The target was a DUF6932 family protein from an unclassified Sphingomonas: MTGVSIAGQAMLRGEALAVPARMLLAPEPAPNMFASSPHVVRFAWLFEHLAWSPGRRALLERFAARIEAIRAQGVMPLCALIGGSFVGTGEAPNDLDALVIYRADAAPEAIAAALSMKIEGLDLRYVPEDADPILLIKMTCFFHTLYQGIDKGGGRGSILALFHDPTLAGAD

The starting design was a 74-residue minibinder: NIFIELFKSMSPSEKLILFDFFKDDLEKKFGLDKNDPEETKEFFKELTTNDELLEEFFEKLGESFEKFYNEFFR

Co-folded model of the target and the binder:
């Protein structure tokens, strides 16, 4: 993987996250769009459907900016499990909770440095995609359960957002 | 210290998960400035090469580390 060009990296990212169109959530959300497993969406879907208040849009813009910042440092986000009150029906959630799965071909201390910055309103956790599969499952289940326990609005569940578009400005 | 040996047996990805899980404790208990990525980089490197710092790390985490281990490694 060393020596892969920027264009090669983008192609690998796209190939690694290609999912059949039938697995993507429809453009129009159903009244109960969250099931017991995460709904798969493109990142732009979040701006189209969950940014309906100024606070929600601000959180999403900060999230997109953070994802672009870590990408600029060589840490490639692949997808995010998003949950908590942000994926519910509340008008003004205080924060956005997400577990970000990433790929990086760098020294662990450089990865830790790239992922260290705190962003107001974002509660982000990071798990490398090449972690042991048992650990990935346990981490994902833990955070899925944690996120569902704090959302008591109209929706329960989580969203799995894919970062296969290098531009994360899916909303204007 | 059994936790030191457990840490040393972890893969780089497992160490990154541990480090990320306790990032707030690093700020509160070790004074790590999350807005200084070079400080984070050096702390991570020291933690993997300095047994005295690693021992302090687990002493300050105490029960929190045991809960983490039971949750994800048992």
């Amino acid at each position: 993987m060393t020596g892969v060009s920027i264009a090669g990296q983008a192609m690998l990212r796209g190939e690694a996250l290609a999912v059949p169109a039938r697995m993507l959530l429809a453009p129009e959300p159903a009244p109960n769009m969250f099931a017991s497993s995460p709904h798969v969406v493109r990142f732009a879907w979040l701006f189209e459907h969950l940014a309906w208040s100024p606070g929600r849009r601000a959180l999403l813009e900060r999230f997109a900016a953070r994802i672009e910042a870590i990408r600029a440092q060589g840490v490639m986000p692949l997808c995010a499990l998003i949950g908590g009150s942000f994926v519910g029906t509340g008008e003004a959630p205080n924060d956005l909770d997400a577990l970000v799965i990433y790929r990086a071909d760098a020294a662990p201390e450089a990865i830790a440095a790239a992922l260290s910055m705190k962003i107001e309103g974002l509660d982000l956790r990071y798990v490398p995609e090449d972690a042991d599969p048992i650990l990935l499952i346990k981490m994902t289940c833990f955070f899925h359960t944690l996120y569902q326990g704090i959302d008591k609005g109209g929706g329960r569940g989580s969203i799995l957002a894919l970062f296969h578009d290098p531009t994360l400005a899916g909303a204007d | 210290n059994i936790f030191i040996e457990l840490f040393k047996s972890m893969s780089p990805s497992e160490k990154l998960i541990l480090f990320d899980f306790f990032k707030d404790d690093l700020e509160k208990k070790f004074g790590l400035d999350k807005n200084d990525p070079e400080e984070t980089k050096e702390f991570f490197k020291e933690l993997t090469t300095n047994d005295e710092l690693l021992e302090e790390f687990f002493e300050k985490l105490g029960e929190s580390f045991e809960k983490f281990y039971n949750e994800f490694f048992r």

The target's site comprised a helical stretch from P108 to S116, a loop carrying K118, a strand from L124 to P128, and a largely hydrophobic helix face formed by L135, K138, M139 and F142, with F143 alongside. All structures and binding outcomes here were predictions, with no affinity measurements behind them. Mutations always refer to the binder, and each candidate was compared with the template, meaning the best design up to that point.

The first candidate was I17W+F44Y+K45H. I17, on binder helix 2, lay against target V127, P128, L135 and M139. On helix 3, F44 rested on target P108, E109 and A112, and K45 touched E109. The combination was expected to reduce affinity sharply, and no reliable complex emerged. Tryptophan may have been too bulky for the isoleucine's place, though the other mutations could also have contributed.

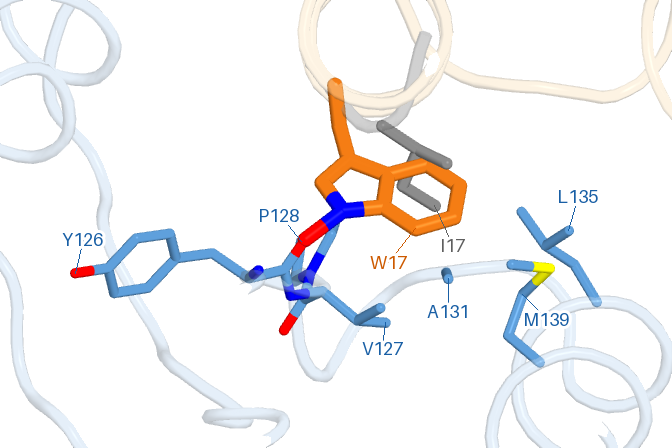
I17W near target V127, P128, L135 and M139, with the old side chain in gray, the new one in orange and target residues in blue. In every panel, a dashed line is a polar contact in that particular model; a bond that most other predictions lack is treated as absent in the text.

In D20Y+P37V, the aspartate on helix 2 had met target R125 and Y126, with hydrogen bonds involving the backbone, while the helix 3 proline touched target A113. A large reduction in affinity was expected, and the binder could not be placed with confidence. Losing a compact hydrogen-bonding group beside the target strand was a plausible cause.

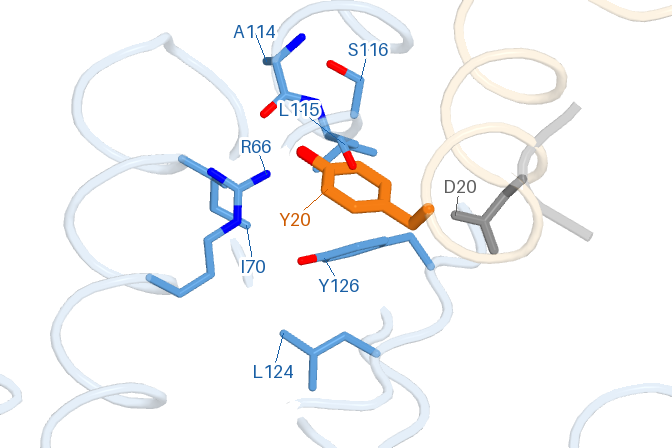
D20Y overlaid on the template's pose, near target L115, L124 and Y126.

L16K+I17V+F21L altered helix 2, where L16 sat on target P108, I111 and A112 next to I17. F21 met target F142 and F143 and made a backbone hydrogen bond with R125. These mutations were expected to reduce affinity severely and gave no dependable pose. Putting a charge on a nonpolar patch while shrinking nearby hydrophobic side chains probably undermined the packing.

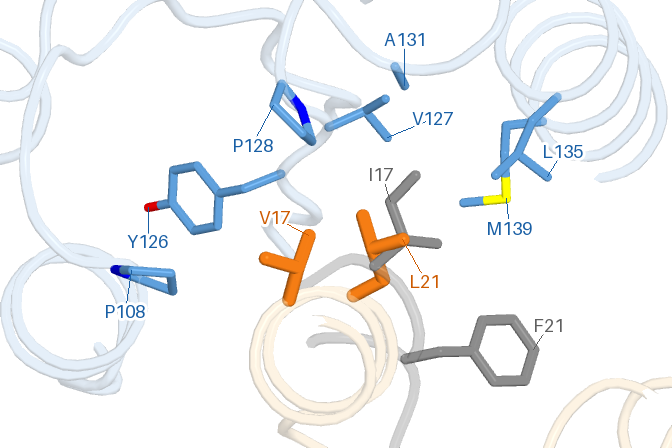
I17V+F21L overlaid on the template's pose, near target V127, P128, L135 and M139.

Next came K34T+T40Q. Loop residue K34 had a backbone hydrogen bond with target S116 and leaned on K118, and T40 on helix 3 touched target A112, A113 and S116. Affinity was expected to stay about the same. T34 kept the lysine's contacts and added a backbone bond to target M117, while Q40 lost A112 and binder P37 left A113. The gains and losses may have cancelled.

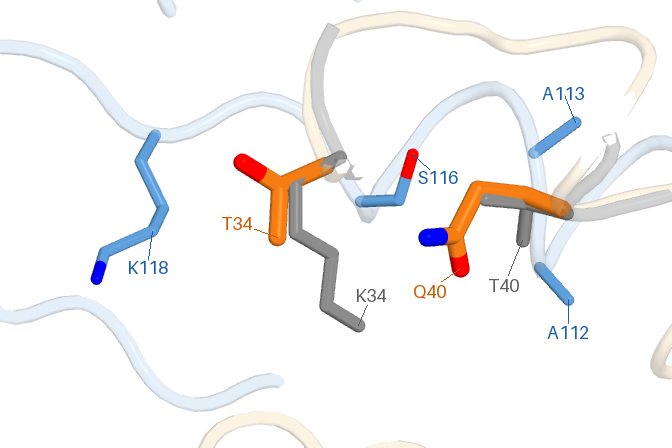
K34T+T40Q with target A112, A113, S116 and K118.

F21W+T40V+L53V changed the ring beside target F142 and F143, the threonine over A112, A113 and S116, and a helix 4 leucine with no lasting target contact. This candidate was expected to enhance affinity and became the template. W21 additionally reached target M139, V40 kept the threonine's partners, and binder K41 took over from P37 at A113. A broader ring and a nonpolar valine plausibly suited these hydrophobic surfaces, but no mutation was tested alone.

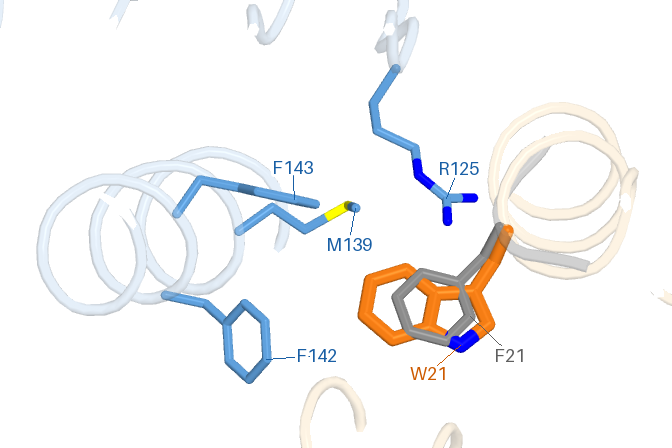
F21W with target R125, M139, F142 and F143.

On that template, N35W+F72I replaced a loop asparagine bonded to the backbone of target K118 and a helix 4 phenylalanine lying across target L135, K138, M139 and F142. The pair was expected to reduce affinity greatly, with no trustworthy binding mode. Isoleucine may have covered that face poorly, or tryptophan may have upset the loop.

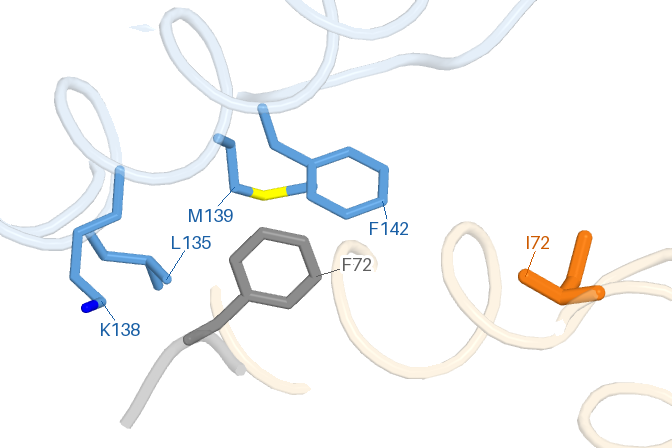
F72I overlaid on the template's pose, near target L135, K138, M139 and F142.

L16M+W21I involved the leucine on target P108, I111 and A112 and the tryptophan on M139, F142 and F143. Here a steep reduction in affinity was expected. M16 kept the same partners, but I21 lost M139 and F142, and binder P12 came away from target P108. Thinner hydrophobic packing could have contributed, although the contacts did not establish which mutation mattered.

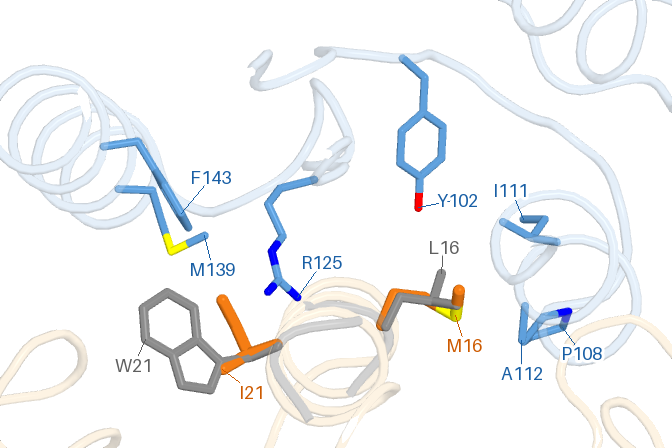
L16M+W21I with target P108, I111, A112, M139 and F143.

W21N+E27W+K34L replaced the same tryptophan, a helix 2 glutamate salt-bridged to target K118, and the lysine against S116 and K118. Little change in affinity was expected, so the template stayed. N21 only grazed target R125, W27 lay on K118, and L34 preserved the lysine's contacts. Binder D24 gained a salt bridge to K118, while D20 lost its backbone bond with R125. The contacts around K118 may have compensated, but a large ring at position 21 was evidently not essential in every setting.

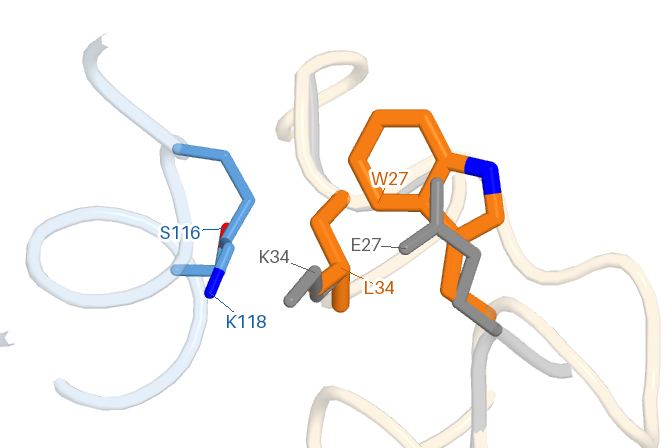
E27W+K34L with target S116 and K118.

In E14D+D20A+K45H, E14 on helix 2 had just brushed target L135, D20 had bonded to the target strand, and K45 had touched E109. The set was expected to reduce affinity. A20 made no persistent contact, and binder W21 lost its bond with target R125. D14 bonded to the backbone of target D132 but brought like charges together, and H45 hydrogen-bonded to target E109. The new bonds apparently could not offset the looser hold on the strand.

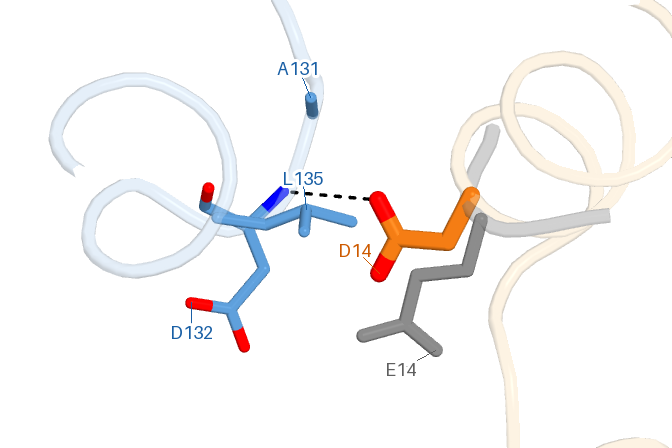
E14D with target A131, D132 and L135.

L32F+K41A paired a loop position that had no regular target contact with a helix 3 lysine lying along target E109, A110 and A113. This was expected to leave affinity essentially unchanged. F32 stayed off the target and A41 retained only E109. Binder E27 lost its salt bridge, and K23 shifted its backbone partner from target L124 to L115. Neither the long side chain at 41 nor that salt bridge seemed indispensable.

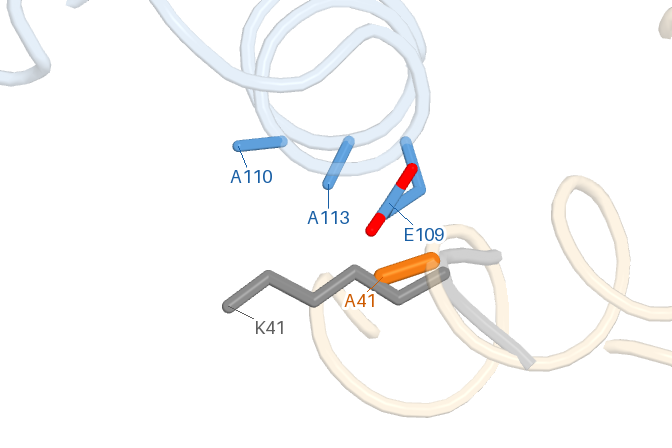
K41A with target E109, A110 and A113.

D20Y+K23N changed helix 2 residues that bonded to the backbone of target Y126 and L124, respectively. It was expected to reduce affinity drastically. Y20 bonded instead to the backbone of target I111 and pressed against A112, L115 and Y126, while N23 scarcely reached S116. Binder I17, W21 and K45 lost contacts with target V127, R125 and E109, respectively. The ring found new partners, but seemingly at the cost of the helix's fit along the strand.

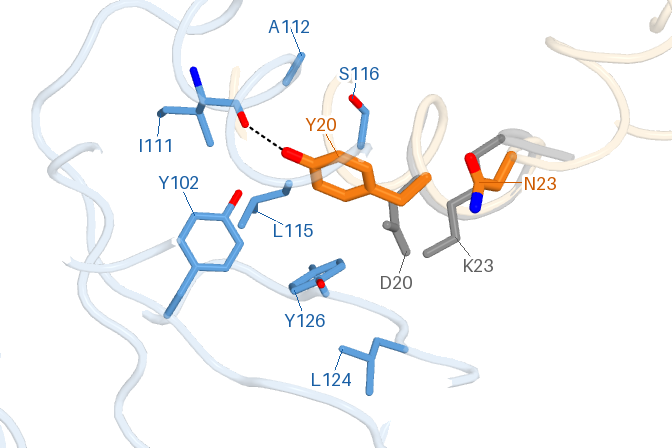
D20Y+K23N with target I111, A112, L115, S116, L124 and Y126.

For S13Y+E71Y, the helix 2 serine had touched target P128 and hydrogen-bonded to D130. The helix 4 glutamate had touched target F142 and made a backbone bond with K138. The expected effect was reduced affinity. Y71 kept those contacts, whereas Y13 traded the D130 bond for one to the backbone of target A104. This hinted that a small hydroxyl side chain suited position 13 better.

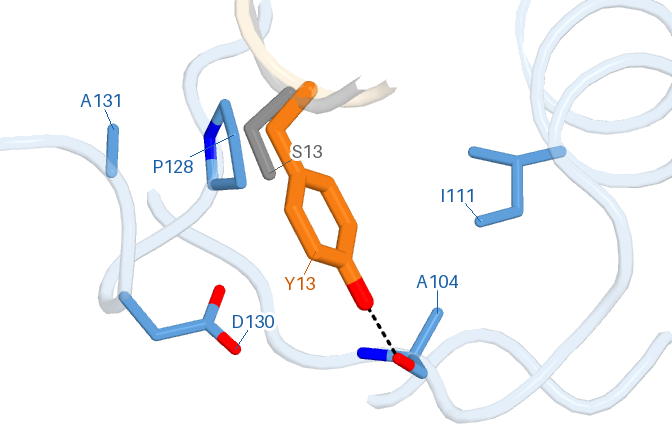
S13Y with target A104, P128 and D130.

L16R+F19L+D20N returned to helix 2, where L16 covered target P108, I111 and A112, F19 also touched A112, and D20 met the strand. Affinity was expected to fall heavily, and the complex was too uncertain to interpret. Arginine was probably a poor match for the nonpolar patch, and asparagine gave up a negative charge near target R125.

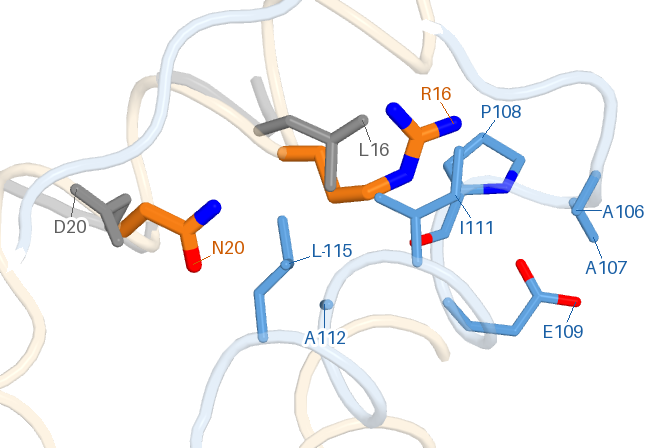
L16R+D20N overlaid on the template's pose, near target P108, I111, A112 and L115.

W21E+F44Y+E71V altered the rings on the target's M139/F142/F143 and P108/E109/A112 patches, plus the glutamate by K138 and F142. It was expected to reduce affinity by a wide margin, leaving no credible pose. A charge beside the target's phenylalanines may have been costly, as may the added hydroxyl at 44.

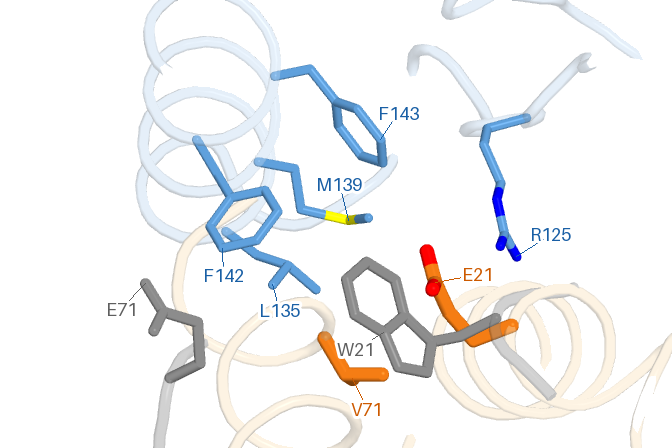
W21E+E71V overlaid on the template's pose, near target R125, M139, F142 and F143.

L6R+K34R combined a helix 1 position lacking stable target contact with the loop lysine against target S116 and K118. The pair was expected to enhance affinity and became the template. R6 remained off the target, while R34 kept the lysine's contacts and added a hydrogen bond to the backbone of S116. Arginine's guanidinium group likely supplied that bond, though an indirect effect of L6R could not be excluded.

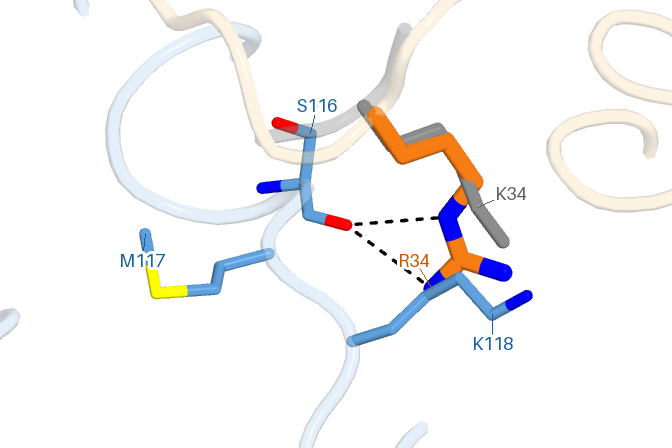
K34R with target S116, M117 and K118.

The best design overall was L6R+F21W+K34R+T40V+L53V, with a confidently modelled interface and higher expected affinity than the start: NIFIERFKSMSPSEKLILFDWFKDDLEKKFGLDRNDPEEVKEFFKELTTNDEVLEEFFEKLGESFEKFYNEFFR

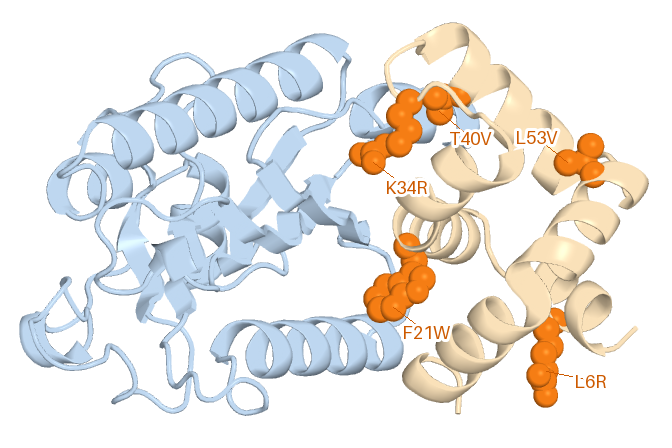
The whole final complex, with the target in pale blue, the binder in pale orange and side chains that differ from the start as orange spheres.

Taken together, the predictions favored a hydrophobic core of binder L16 and F44 on the target's P108–A112 patch, I17 between V127, P128 and L135, and F72 across the L135–F142 face. They favored tryptophan at 21 beside target F142 and F143, though asparagine was tolerated in one combination, and valine at 40 over the target's alanines. For polar contacts, they favored D20 and K23 along the target strand, S13 at target D130, and arginine at 34 against the S116 backbone. Positions 27, 34 and 41 accepted other side chains.

The predictions argued against replacing D20, placing charges at 16 or 21, resizing I17, shrinking F72, or using tyrosine at 13 or 44. Because every candidate combined mutations, these preferences remained inferences about individual positions.